# Side-chain variations in a minibinder for glycine cleavage system H protein

A leucine on a loop near the N terminus of the bacterial glycine cleavage system H protein marked one side of the binding site. The rest came from the target's C-terminal stretch, including its last helix and tail. The structures and binding outcomes described here were predictions, with no experimental measurements behind them.

Target sequence: MSLLPEHLKYALSHEWAQVEDDRIVRVGITDFAQEELGDLVYVTLPKINQHVRANESCATIESVKTASDISSPVSGEIISINQAVLDNPEKINDSAYEAWLFCVKADDLADVEKLLSHTAYQAMITA

Starting binder, 88 residues: SYAAMSPEERRERERIIGEGEEEFVRAVLIILKKYKEKGAPRRDFERLLRIAEKAKENAEASPFSEEFKRFMISILDGLLREIREALA

In silico complex, binder last:
């Protein structure tokens, strides 16, 4: 079993969230998700200043076999994108929990209440 | 690996996974309650259904003991009934 960072929160759609100061939420996909997708070849990210809604698709990620939608775990404004991952999607395969995708300034941190602890996420994806 | 564990280690691993499973179910039930309260569209409930169904498939495919699998599936079937009632 892959180790899940215990300080992160996890969405049902396989995004991780790092809640930071000033209502900033850093978002990526889990190691489980990148493993299911396989080798990643293309990523789209939202625009800086774009408003996104929790659980609505705001990005896409494509492997050699398939494409998947990525949602923000919280509603808010995109304040940062990871250009390095946009340029080199394989960084996600190498280190999913370091290869963040975008940061959202959350409208309301209450959205975090819907997110799973590492223990609950582990159980959801169990083996 | 799970197969290489002692019987005691397997029981402890299953206990931890079981606790996580109960937390997962509670989390989905909280979301389900909020969806009912705000009059969420049907597609939101259908998404929860798909998530719970996938979790059941994962439990069925897991390497855990058959007795523990039945326990996990029992809890997940309870969740599935709640979501299906909301969809009915």
């Amino acid at each position: 079993m892959s180790l899940l960072p215990e300080h992160l929160k996890y969405a049902l759609s396989h995004e991780w969230a790092q809640v930071e100061d000033d209502r900033i939420v850093r978002v990526g996909i889990t190691d489980f998700a990148q493993e299911e997708l396989g080798d990643l070849v293309y990523v789209t990210l939202p625009k800086i200043n774009q408003h996104v809604r929790a659980n609505e698709s705001c990005a896409t990620i494509e492997s050699v076999k398939t494409a998947s939608d990525i949602s923000s775990p919280v509603s808010g404004e995109i304040i940062s994108i990871n250009q390095a991952v946009l340029d080199n999607p394989e960084k996600i395969n190498d280190s999913a929990y370091e290869a963040w995708l975008f940061c959202v300034k959350a409208d309301d941190l209450a959205d975090v209440e819907k997110l799973l602890s590492h223990t609950a996420y582990q159980a959801m994806i169990t083996a | 690996s799970y197969a290489a564990m002692s019987p005691e280690e397997r029981r402890e691993r299953e206990r931890i996974i079981g606790e996580g499973e109960e937390e997962f179910v509670r989390a989905v039930l909280i979301i389900l309650k909020k969806y009912k309260e705000k009059g969420a569209p049907r597609r939101d409930f259908e998404r929860l259904l798909r998530i719970a169904e996938k979790a059941k498939e994962n439990a069925e495919a897991s390497p855990f003991s058959e007795e523990f699998k039945r326990f996990m599936i029992s809890i997940l079937d309870g969740l599935l009934r709640e979501i299906r009632e909301a969809l009915a």

In the starting model, binder F24 and V28 on helix 1 and I51 on helix 2 gathered around that leucine, target L12. Binder F24 also reached target L116 and M124, while binder E23 hydrogen-bonded to target S117 and binder N58 to the backbone of target M124. Every mutation was made in the binder, on the best design so far, called the baseline.

## M72R

With M72R, the target was predicted to be held far more tightly. The methionine, on helix 3, had made no lasting contact, whereas arginine hydrogen-bonded to the backbone of target T126 and A127. Its long, positively charged side chain probably suited the exposed oxygens at the chain's end. Helix 1 also gained contacts, including a hydrogen bond from binder E23 to target T119. This design became the baseline.

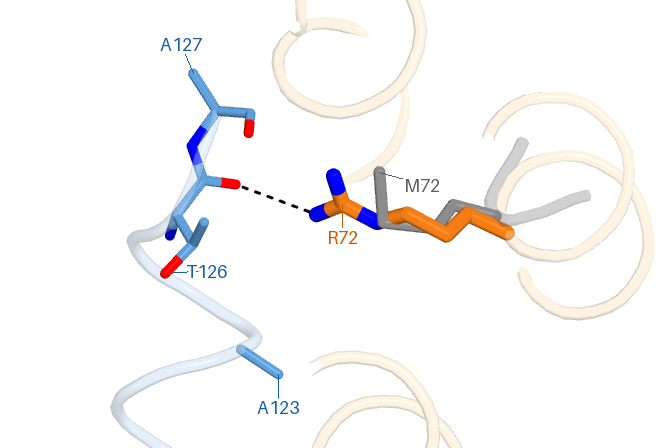
M72R beside target A123, T126 and A127, with the old side chain gray, the new one orange and target residues blue. Here and below, any dashes link polar atoms that lie close in one sampled model; the text goes by what most predictions agree on, which may be fewer bonds.

## L48A

After L48A, affinity was expected to decrease sharply. This helix 2 leucine had only grazed target L12, yet the alanine variant could not be placed reliably on the target. So slight a contact hardly explained the loss; the leucine may have supported the binder's own helical packing.

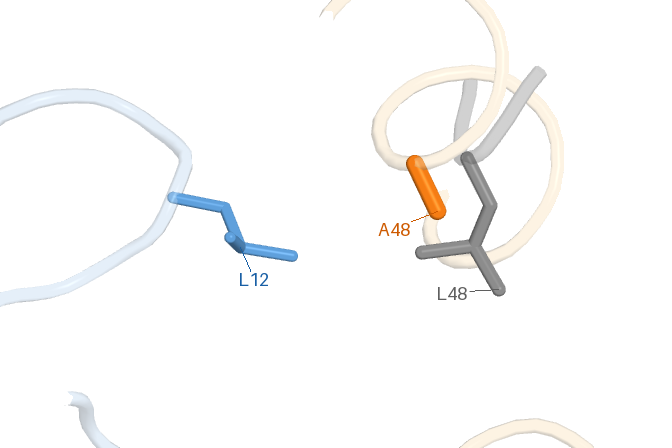
L48A near target L12, overlaid on the baseline pose.

## E23Y+S62I

The predicted consequence of E23Y+S62I for complex formation was a large loss. Binder E23 had hydrogen-bonded to target S117 and T119, and binder S62, in a loop, had rested against target A127. With both enlarged, no convincing complex emerged, and either mutation could have been responsible.

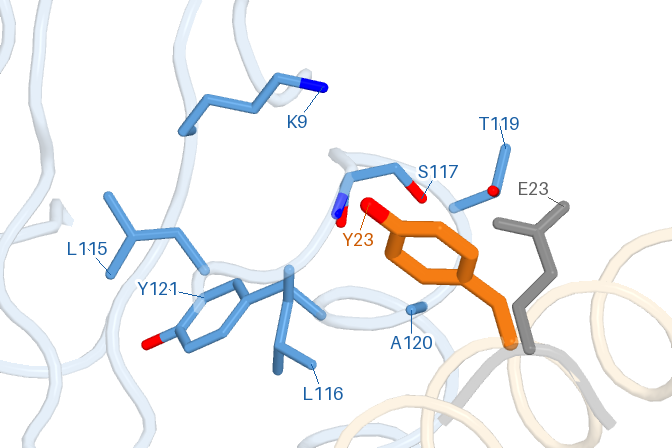
E23Y on the baseline pose, with nearby target residues including S117, T119 and A120.

## R72I

For the R72I variant, computed affinity fell far below the baseline. Isoleucine had no side-chain donor to replace arginine's hydrogen bonds to the backbone of target T126 and A127, and found no stable contact. Binder E23 also traded its bond to target T119 for one to the S117 backbone. Both hydrophobic residues at position 72 had fared poorly, suggesting that polar reach mattered.

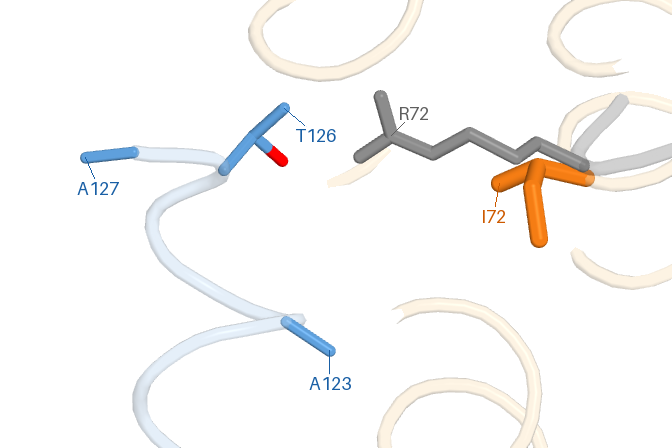
R72I with target A123, T126 and A127.

## R13V+I51K

With R13V+I51K, the target was predicted to be held far more weakly. Binder R13, on helix 1, had touched target M1, and binder I51 had lain against target L12; the variant had no well-defined binding position. Putting a charge beside the leucine seemed a likely cause, although this pair could not separate the effects.

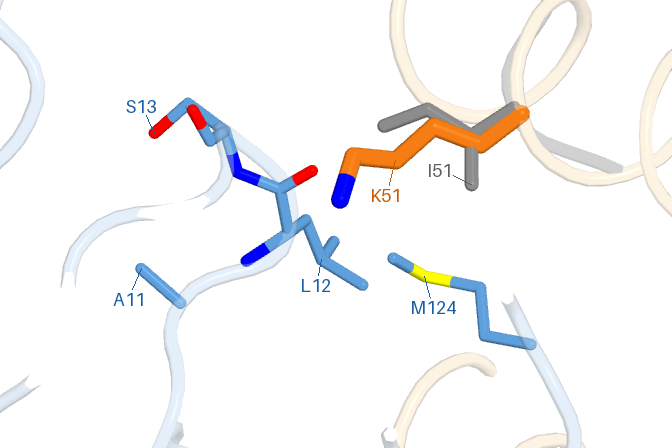
I51K superimposed on the baseline pose beside target A11, L12, S13 and M124.

## G20F

G20F was expected to bring a steep decrease in affinity. The glycine, on helix 1, had skimmed target T119, A120 and A123, and its replacement left the docking uncertain. Glycine probably let the helices approach closely, leaving no room for a ring.

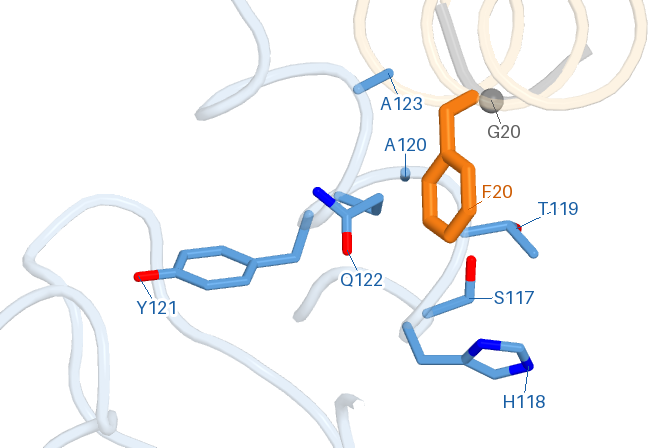
G20F on the baseline pose, facing target residues S117 through A123.

## F24M

F24M meant a large loss in modelled complex formation. The phenylalanine had nestled against target L116, A120 and M124, while the methionine variant gave no dependable arrangement. Hydrophobicity alone was apparently insufficient: a flexible chain may not have covered this patch as a broad, rigid ring did.

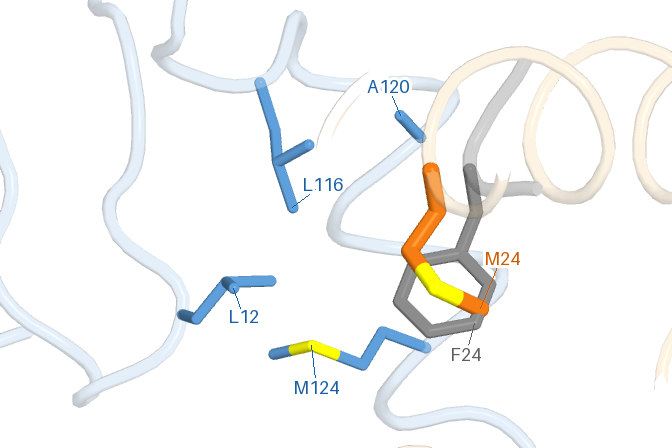
F24M among target L12, L116, A120 and M124.

## E23N

For E23N, predicted affinity dropped far below the baseline. Glutamate had lain over target A120 and bonded to S117 and T119, but no credible complex formed with asparagine. Although also able to hydrogen-bond, asparagine is shorter and neutral, and perhaps lacked the reach or charge to engage those hydroxyls.

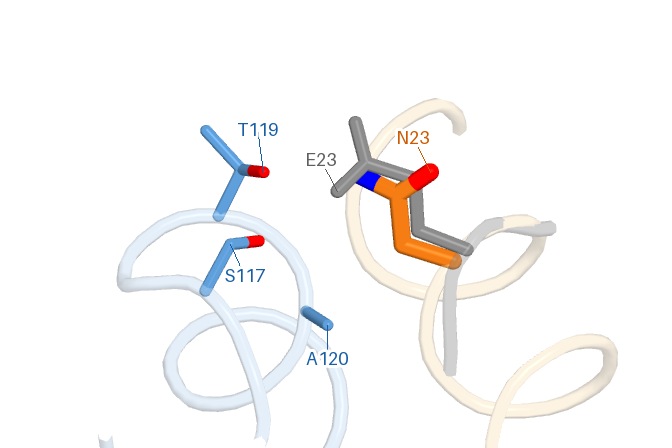
E23N overlaid on the baseline pose with target S117, T119 and A120.

## I51R

With I51R, the binder was expected to hold the target much more weakly. Isoleucine had offered target L12 a nonpolar surface, and the arginine variant lacked a reliable placement. This single mutation strengthened the inference from the earlier lysine that a long, charged side chain was poorly tolerated here.

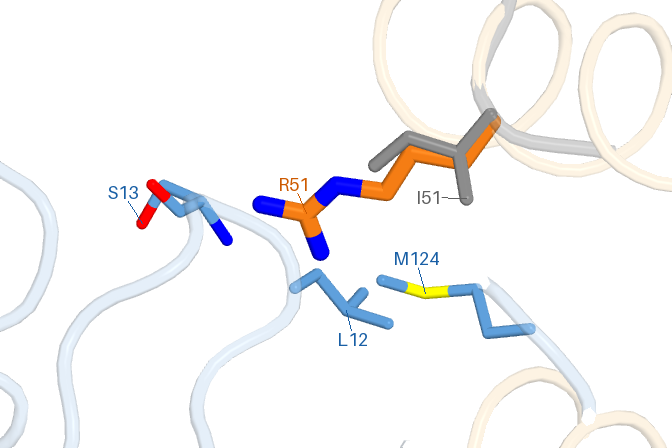
I51R on the baseline pose near target L12, S13 and M124.

## E23I+F24V

Following E23I+F24V, computed affinity decreased greatly. The pair removed both the carboxylate that bonded to target S117 and T119 and the ring that covered target L116, A120 and M124. No clear binding mode remained. The contributions were inseparable, though each position had already proved sensitive alone.

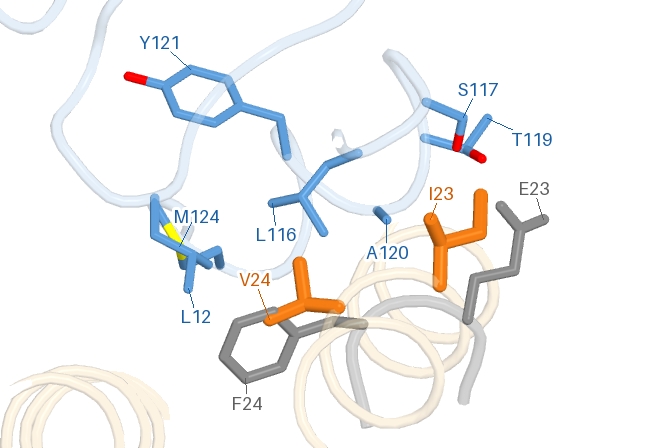
E23I+F24V laid over the baseline pose, with target residues including L116, S117, T119 and M124.

## F24I

The modelled effect of F24I on complex formation was a heavy loss. Where phenylalanine had spanned target L116, A120 and M124, isoleucine yielded no trustworthy fit. Together with the methionine result, this suggested a need for the ring's size and flat shape.

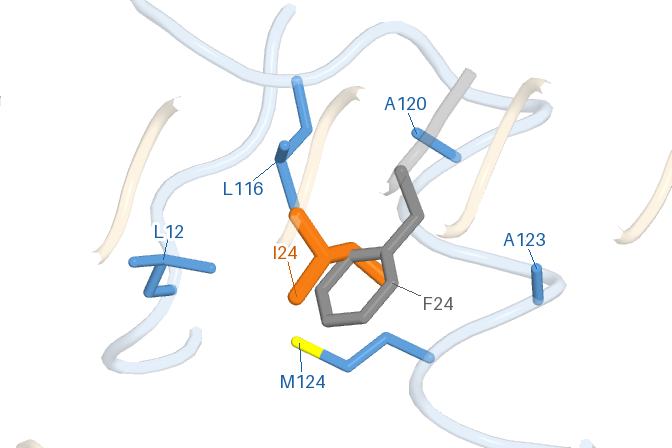
F24I with target L12, L116, A120, A123 and M124.

## R13Y

For the R13Y variant, predicted affinity rose above the baseline. Tyrosine leaned on target M1, as arginine had, and its ring may have been a better partner for methionine. The contacts did not really explain the gain, however: binder E21 loosened from target A123, and binder R72 lost its bond to target A127. R13Y joined M72R in the baseline.

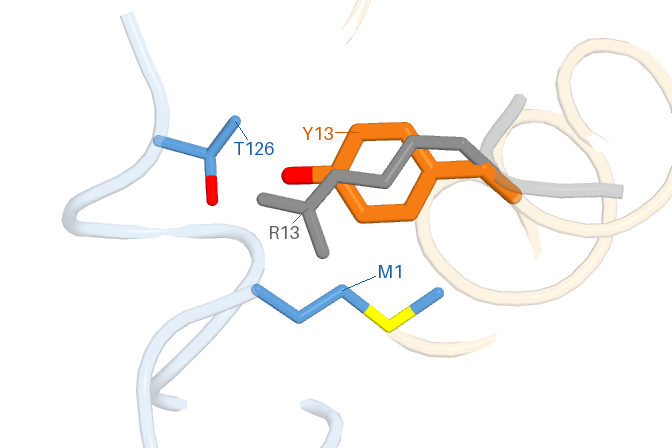
R13Y with target M1 and T126.

## G20Y+P63M

With G20Y+P63M, the modelled hold on the target became far weaker. Binder G20 had lightly touched target T119, A120 and A123, and the binder's loop residue P63 had brushed target A127. The variant could not be positioned with confidence. Crowding at position 20 would agree with G20F, although losing the proline may also have mattered.

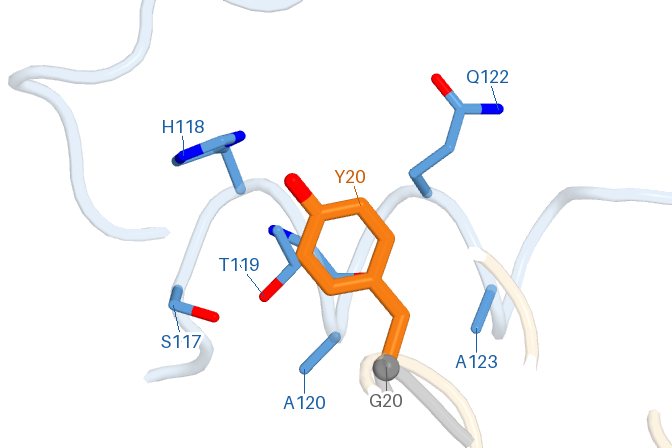
G20Y superimposed on the baseline pose near target residues including T119, A120 and A123.

## A27I

After A27I, affinity was expected to increase. Alanine, on helix 1, had scarcely reached target L116, whereas isoleucine packed against both K114 and L116, probably filling spare room with nonpolar surface. Binder E23 also gained a hydrogen bond to the backbone of target S117, and binder N58 met target T126. The mutation was carried forward.

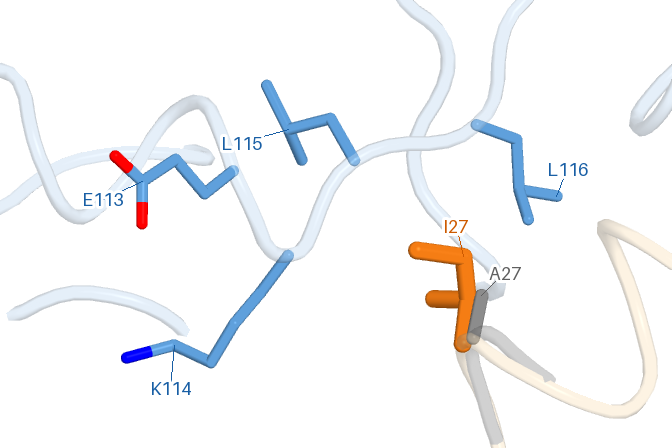
A27I alongside target E113, K114, L115 and L116.

## S62L

For complex formation, S62L amounted to a large predicted loss. Serine had only just touched target A127 in this baseline; leucine pressed against T126 and A127, while binder N58 lost its contact with target T126. The extra packing did not help, perhaps because a bulky hydrophobe disturbed the seating of the polar tail. Serine stayed.

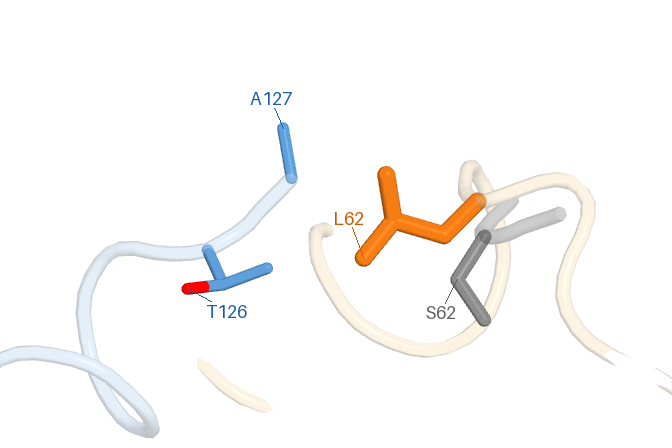
S62L beside target T126 and A127.

## E21M+F68A

For E21M+F68A, computed affinity rose relative to the baseline. On helix 1, methionine settled against target A123, a nonpolar neighbour that glutamate had hardly touched. Position 68, on helix 3, made no persistent target contact before or after. Binder S62 gained a hydrogen bond to the backbone of target A127, while binder F64 left target T126. Neither mutation could be credited alone, and both were kept.

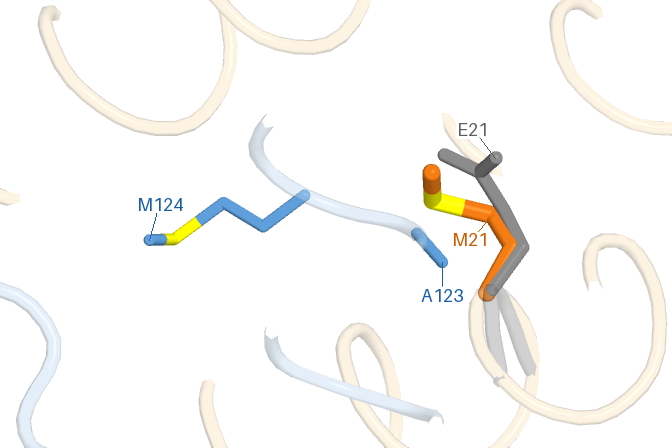
E21M with target A123 and M124.

## I75L

With I75L, the target was predicted to be held about equally tightly. Neither side chain at this helix 3 position engaged the target consistently, in keeping with a conservative exchange away from the interface. The baseline retained isoleucine.

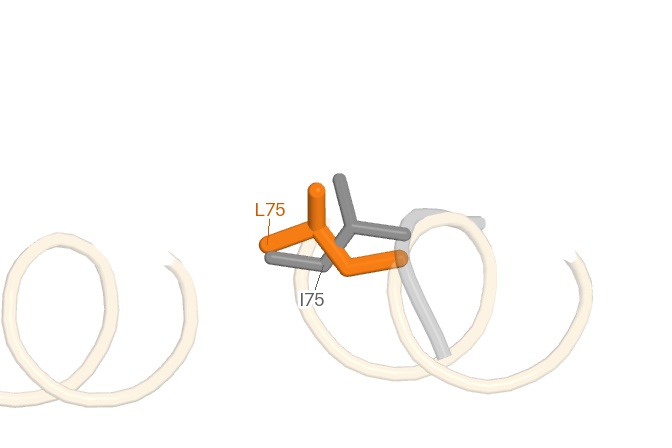
I75L, with no target residue close enough to be drawn.

## The best design: R13Y+E21M+A27I+F68A+M72R

The best design of the series carried these five mutations. Its predicted binding ranked far above that of the start, and its interface was modelled with confidence.

Final sequence: SYAAMSPEERREYERIIGEGMEEFVRIVLIILKKYKEKGAPRRDFERLLRIAEKAKENAEASPFSEEAKRFRISILDGLLREIREALA

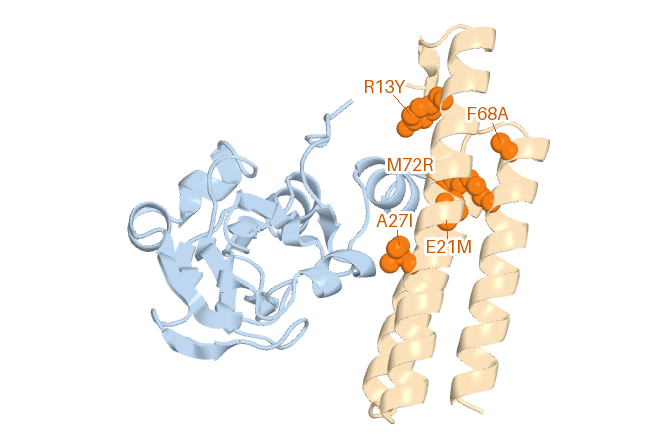
The final complex, with the target pale blue, the binder pale orange and side chains differing from the start as orange spheres.

## What the target wanted from a binder

The predictions favored a hydrophobic centre, with binder F24 presenting its ring to target L12, L116 and M124, and binder V28 and I51 flanking target L12. Around it, they preferred isoleucine to alanine at binder position 27, against target K114 and L116, and tyrosine to arginine at binder position 13. Binder M21, against target A123, was supported only in combination with F68A.

They also favored well-placed polar groups: glutamate at binder position 23 for target S117, and arginine at binder position 72 for the backbone of the target's tail, which binder N58 and S62 helped to secure.

The binder changes to avoid, by these predictions, were a bulky ring at G20, an aliphatic replacement for F24, positive charge at I51, trimming L48 to alanine, a shorter neutral residue at E23, and hydrophobic replacements for S62 or R72.